User: The target is a DUF6306 domain-containing protein from an unclassified Sphingomonas.

Target sequence: MSARDDLLASLNELLEAERAGARVALDALKDAVSTKAEHLLRDVRADESRWCAMLSHHIARLGGQPSRQTGAFHGKAMAIADPIARLAFLNRGQAWVVRRLEALMPGVADDDALRGDLQAMWDSHRVNIGRTEDFLTTLKQPADQSK

Starting binder: MKKTLEEIVKEFKEEQEDNEGIEIAWRISFILKSTDDNEKKIKILEKLKKNNPEYAKIIDKVIKKLK

Every structure and binding outcome here is computed, and none is measured.

Would mutating the binder's glutamate 23 to aspartate and arginine 27 to glutamine hurt its grip?

Reply: Yes, predicted binding weakens sharply. Glu23 forms a salt bridge with the target's Arg19 and touches Cys52, while Arg27 lies against Ala53 and Ser56. The mutant cannot be placed reliably, so the start remains the incumbent.

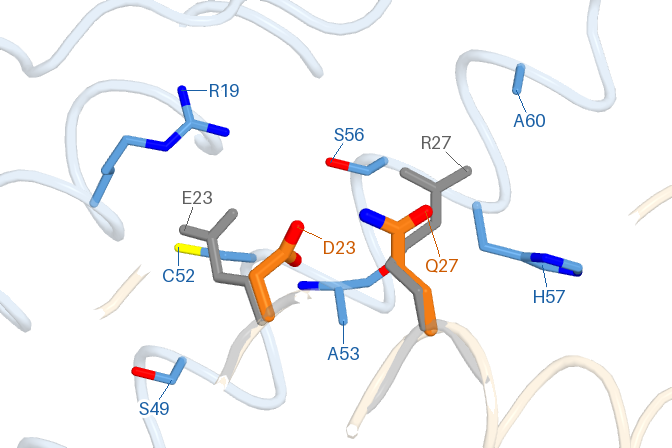
Glutamate 23 to aspartate and arginine 27 to glutamine, overlaid on the incumbent's pose near Arg19, Ala53 and Ser56, with old side chains gray, new ones orange and target residues blue. In every panel, a dashed line is a polar contact in that particular model; the text counts only contacts that most of the models share.

User: Is arginine 27 to glutamine neutral on its own?

Reply: No, it is predicted to be detrimental. Glutamine keeps the target's Ala53 but loses Ser56, suggesting that reach matters here.

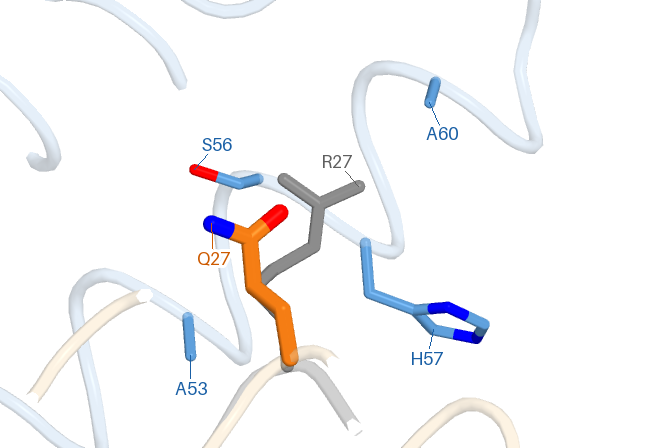
Arginine 27 to glutamine, beside the target's Ala53 and Ser56.

User: True or false: with aspartate 18 to threonine and serine 34 to aspartate, the binder binds less well.

Reply: False; predicted binding improves, making this the incumbent. Position 18 still only grazes the target's Arg45, but Asp34 settles against His57, which serine merely brushes. The binder's Glu20 and Lys33 gain salt bridges to Arg23 and Asp117, while its Asn19 leaves Leu26. Neither mutation can be credited alone.

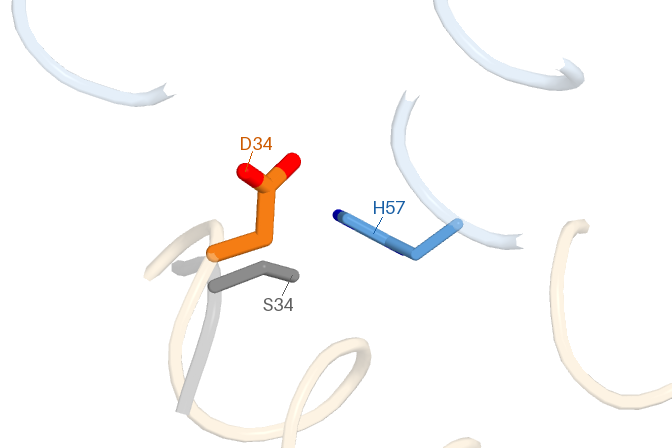
Serine 34 to aspartate, beside the target's His57.

User: Would glutamate 23 to phenylalanine with tryptophan 26 to glutamine hurt?

Reply: Yes, badly, and the prediction finds no dependable pose. Glu23 pairs with the target's Arg19 and hydrogen-bonds to Ser56, neither of which phenylalanine can do. Glutamine also lacks the broad ring that Trp26 rests on Arg50.

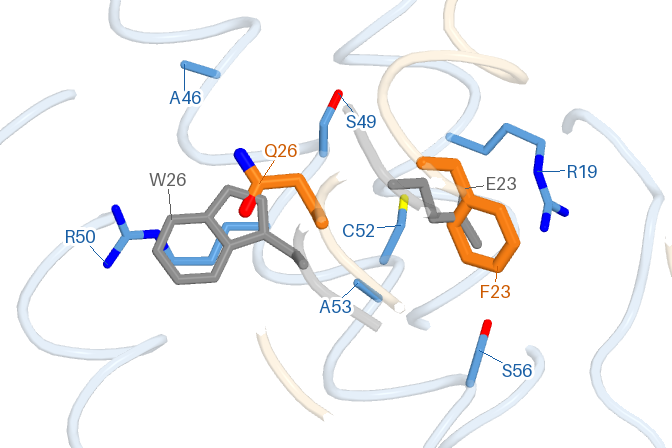
Glutamate 23 to phenylalanine and tryptophan 26 to glutamine, near the target's Arg19, Arg50 and Ser56.

User: Is glutamate 20 to leucine with phenylalanine 30 to tryptophan neutral?

Reply: No, it is computed to be very detrimental. Leu20 gives up the salt bridge to the target's Arg23 and only skims Arg68. Trp30 keeps Met54 and His57 but trades Ala53 for Arg50. The binder's Glu54 gains a bridge to Arg68, while its Lys33 loses Asp117.

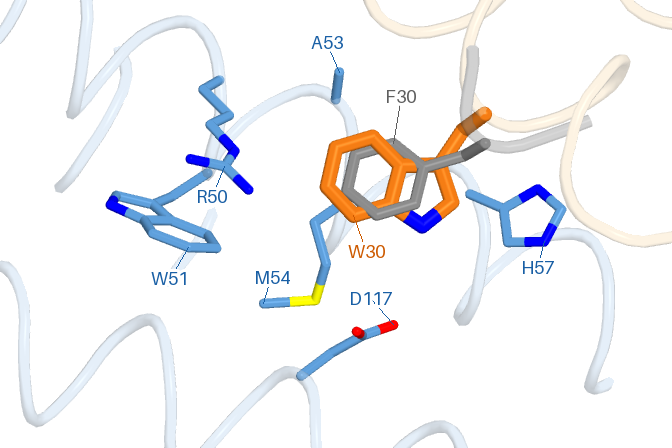
Phenylalanine 30 to tryptophan, among the target's Arg50, Ala53, Met54 and His57.

User: True or false: glutamate 20 to proline leaves binding weaker than the incumbent's.

Reply: True, as modelled. The bridge to the target's Arg23 goes, and proline makes no lasting contact, although the binder's Asp34 gains a hydrogen bond to His57. Lost charge or a disturbed helix could be responsible.

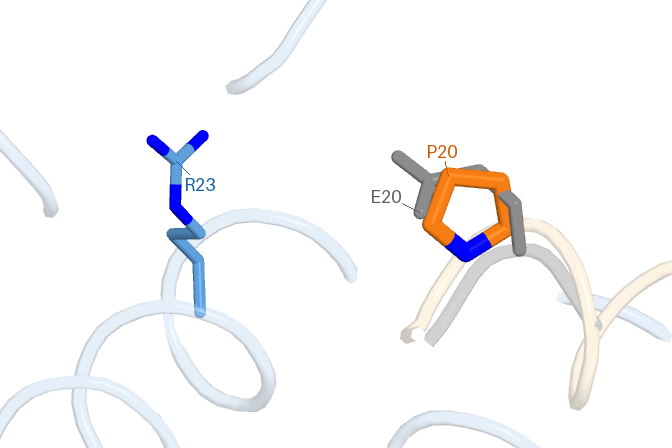
Glutamate 20 to proline, near the target's Arg23.

User: Would phenylalanine 30 to glutamine with aspartate 34 to serine loosen the grip?

Reply: Yes, predicted binding falls steeply. Phe30 covers the target's Ala53, Met54 and His57, whereas glutamine holds only Ala53, probably suiting this largely nonpolar patch poorly. Ser34 lets go of His57, and the binder's Lys33 loses Asp117.

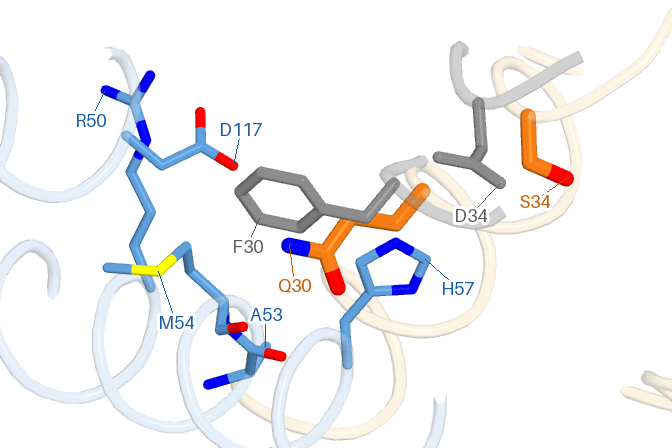
Phenylalanine 30 to glutamine and aspartate 34 to serine, near the target's Ala53, Met54 and His57.

User: Is lysine 13 to leucine with asparagine 51 to aspartate neutral?

Reply: No, it is predicted to be beneficial and becomes the incumbent. The contacts don't explain why. Position 13, in the first helix, has no stable target contact either way, and position 51, in the third, goes from a backbone hydrogen bond with the target's Arg68 to a glancing touch.

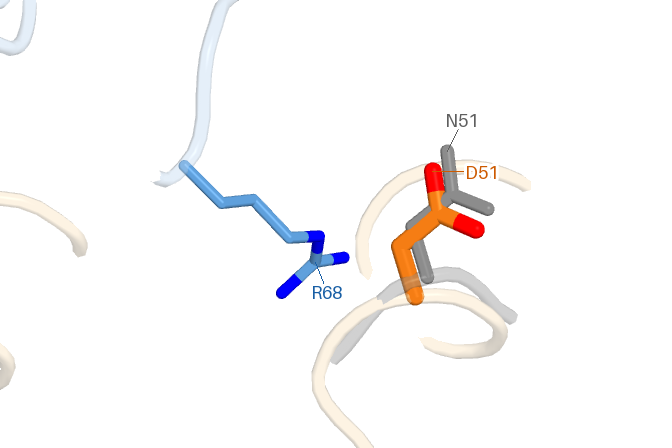
Asparagine 51 to aspartate, beside the target's Arg68.

User: True or false: phenylalanine 30 to valine reduces binding.

Reply: True, it is expected to bind less well. Valine keeps the target's His57 but loses Ala53 and Met54, so a nonpolar side chain apparently also needs the size to span the patch.

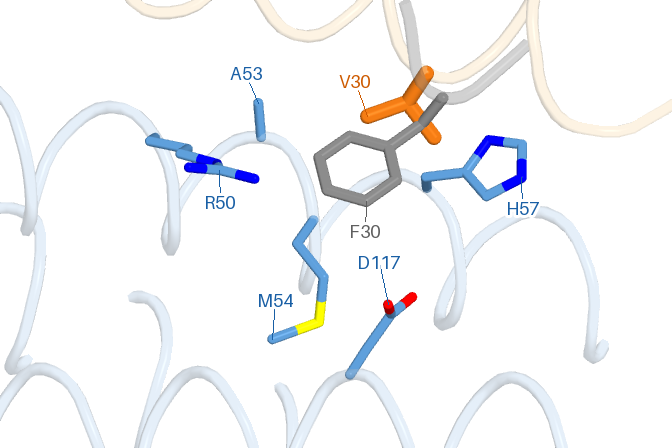
Phenylalanine 30 to valine, near the target's Ala53, Met54 and His57.

User: Would phenylalanine 30 to proline with aspartate 51 to serine hurt?

Reply: Yes, predicted binding is far weaker, with no trustworthy pose. Asp51 only brushes the target's Arg68, so the likelier cause is proline, which removes the ring from Ala53, Met54 and His57 and may kink the second helix.

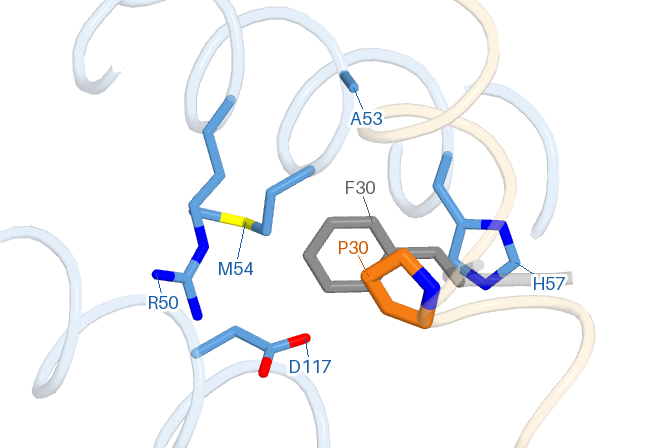
Phenylalanine 30 to proline, overlaid on the incumbent's pose near the target's Ala53, Met54 and His57.

User: Is asparagine 19 to glutamine with arginine 27 to histidine neutral?

Reply: No, it is modelled as strongly detrimental. Asn19 hydrogen-bonds to the target's Arg45 and the backbone of Ala22; the longer glutamine meets Arg23 and Ser49 instead. His27 keeps Ser56 and swaps Ala53 for His57. The binder's Glu17 also loses its backbone hydrogen bond with Arg45.

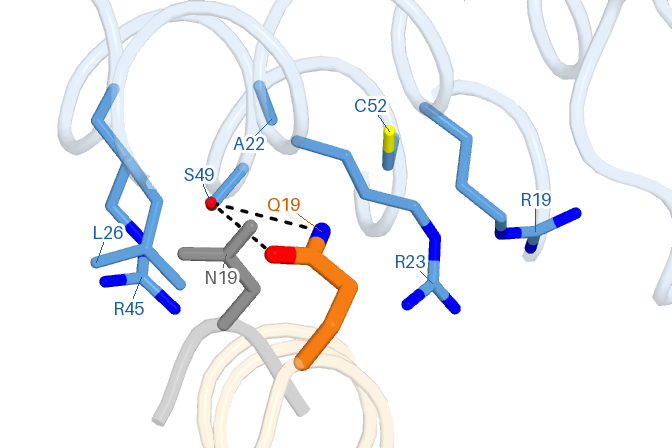
Asparagine 19 to glutamine, among the target's Ala22, Arg23, Arg45 and Ser49.

User: True or false: isoleucine 31 to phenylalanine with aspartate 34 to glutamate weakens binding.

Reply: True, and the predicted loss is large. Position 31 hardly meets the target's His57 either way. Glu34 still leans on His57 but lacks the hydrogen bond Asp34 makes in the incumbent. That small difference may not explain the whole drop.

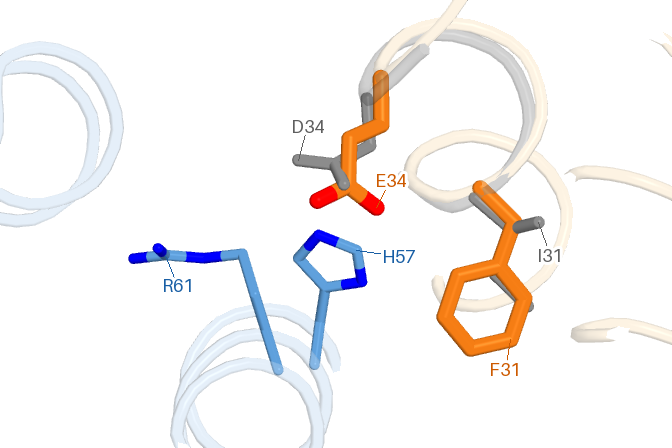
Isoleucine 31 to phenylalanine and aspartate 34 to glutamate, near the target's His57 and Arg61.

User: Would glutamate 23 to asparagine with phenylalanine 30 to leucine hurt?

Reply: Yes, severely, according to the prediction. Leu30 retains the ring's partners on the target, Ala53, Met54 and His57. Uncharged Asn23 keeps Ala53 but loses Cys52 and the Arg19 salt bridge, and the binder's Asp34 stops resting on His57. This points toward position 23 without clearing leucine.

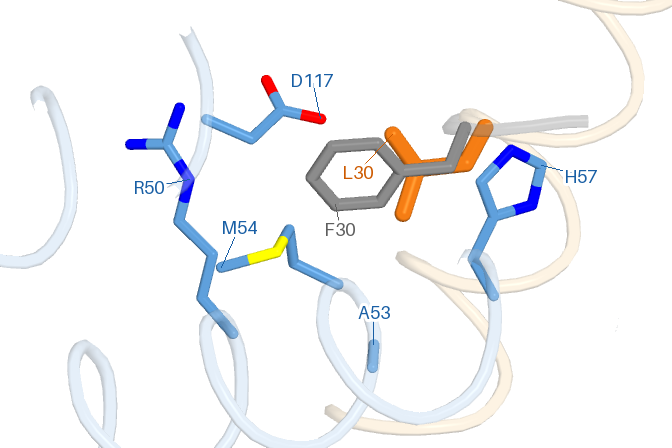
Phenylalanine 30 to leucine, near the target's Ala53, Met54 and His57.

User: Is glutamate 17 to isoleucine with phenylalanine 30 to glutamate neutral?

Reply: No, it is predicted to be highly detrimental, and the pose is uncertain. Glu17, in a loop, has a backbone hydrogen bond with the target's Arg45, which isoleucine could in principle keep. A charge replacing the ring against Ala53 and Met54 seems the greater problem.

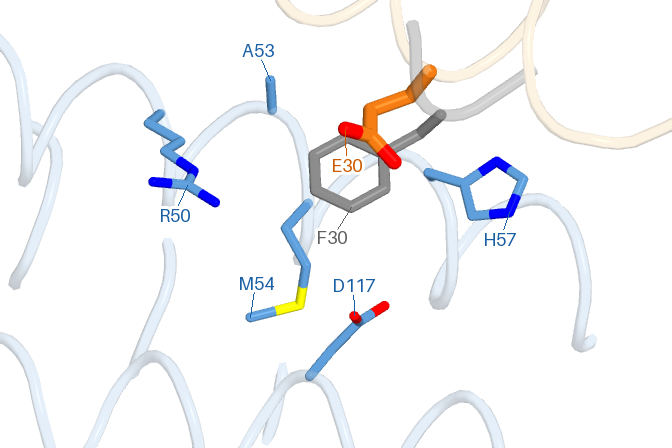
Phenylalanine 30 to glutamate, near the target's Ala53, Met54 and His57.

User: True or false: arginine 27 to leucine with phenylalanine 30 to glycine lowers affinity.

Reply: True, computed affinity is much lower, and no convincing pose emerges. Leucine has less reach than the arginine lying along the target's Ala53 and Ser56, and glycine offers no side chain to cover Met54 and His57.

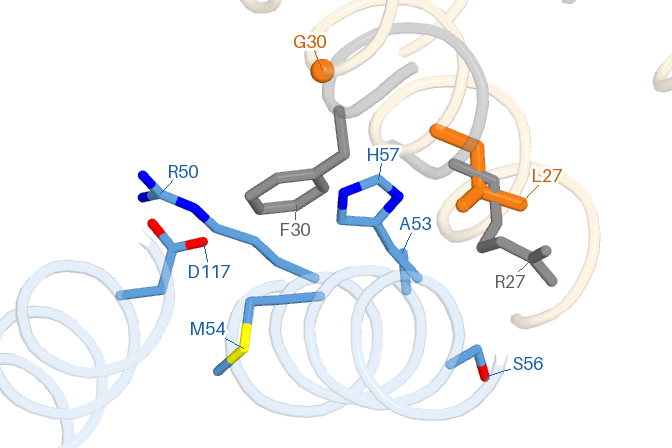
Arginine 27 to leucine and phenylalanine 30 to glycine, near the target's Ala53, Met54, Ser56 and His57.

User: Would glutamate 17 to arginine with asparagine 19 to aspartate hurt?

Reply: Yes, predicted binding is much weaker. Asp19 gains salt bridges to the target's Arg23 and Arg45 but drops the hydrogen bond to Ala22's backbone, perhaps because charged aspartate cannot donate one. Arg17 loses Arg45, possibly through repulsion, and the binder's Ile22 leaves Ser49.

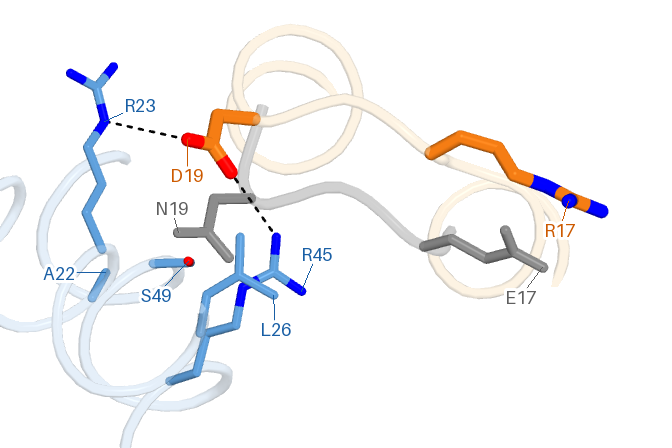
Glutamate 17 to arginine and asparagine 19 to aspartate, near the target's Ala22, Arg23 and Arg45.

User: Is arginine 27 to tryptophan neutral?

Reply: No, it is predicted to help and becomes the incumbent. Tryptophan gives up the target's Ala53, keeps Ser56 and adds His57 and the loop residue Pro66. Its broad ring plausibly covers more surface, and proline is a good partner for aromatics. The binder's Phe30 now reaches Asp117, though its Asp34 sits near that like charge.

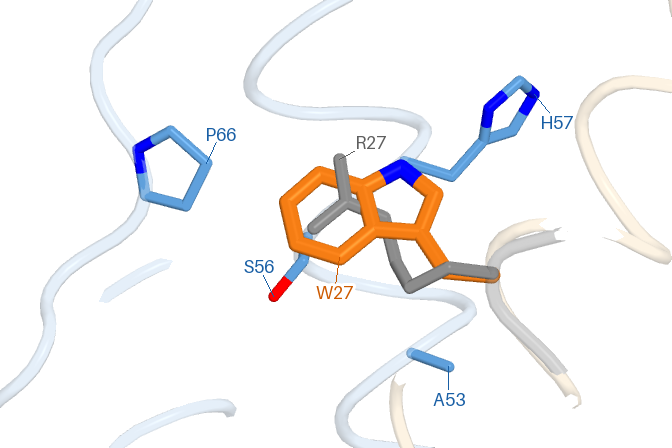
Arginine 27 to tryptophan, among the target's Ala53, Ser56, His57 and Pro66.

User: True or false: asparagine 19 to glutamine with aspartate 51 to tyrosine weakens binding.

Reply: True, by a wide predicted margin. Tyr51 preserves the backbone hydrogen bond that Asp51 now makes with the target's Arg68. Gln19 again abandons Ala22 and Arg45 for Arg23 and Ser49, suggesting that asparagine's length matters, though glutamine is never tested alone.

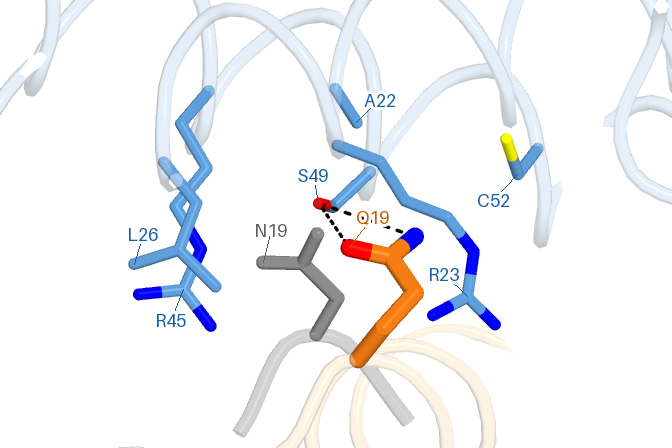
Asparagine 19 to glutamine, near the target's Ala22, Arg23, Arg45 and Ser49.

User: Which design is best overall, and what does this target want?

Reply: The best carries lysine 13 to leucine, aspartate 18 to threonine, arginine 27 to tryptophan, serine 34 to aspartate and asparagine 51 to aspartate. It is predicted to bind far better than the start, with a confidently modelled interface.

Final binder: MKKTLEEIVKEFLEEQETNEGIEIAWWISFILKDTDDNEKKIKILEKLKKDNPEYAKIIDKVIKKLK

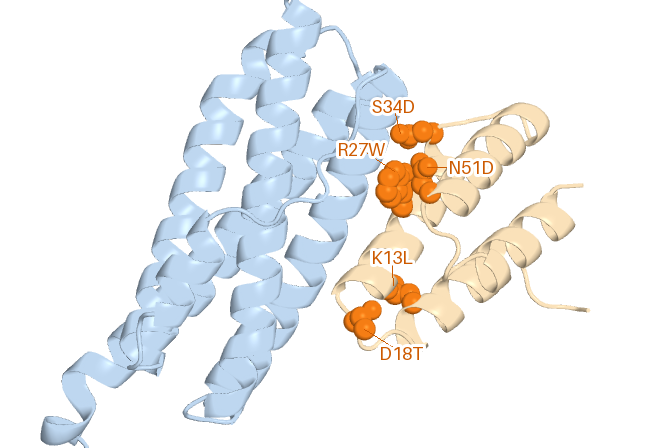
The final complex, with the target pale blue, the binder pale orange and side chains that differ from the start as orange spheres.

The predictions favor an interface carried by the binder's second helix. Single mutations support a large aromatic at 27, reaching the target's Ser56, His57 and Pro66, and phenylalanine over valine at 30, covering Ala53, Met54 and His57. They also favor glutamate over proline at 20, although its bridge to Arg23 is absent from the final model.

Paired mutations give less certain support to the binder's Asn19 for hydrogen bonds to Ala22 and Arg45, its Glu23 for Arg19, its Trp26 against Arg50 and its Asp34 beside His57. Its Ile22 against Ser49 and Lys33 opposite Asp117 complete that face, flanked by backbone hydrogen bonds from positions 17 and 51 to the target's Arg45 and Arg68.

The predictions discourage proline in the second helix, small or polar residues at 30, shortening or neutralizing Glu23, lengthening Asn19 or Asp34, and trading established hydrogen bonds for new salt bridges.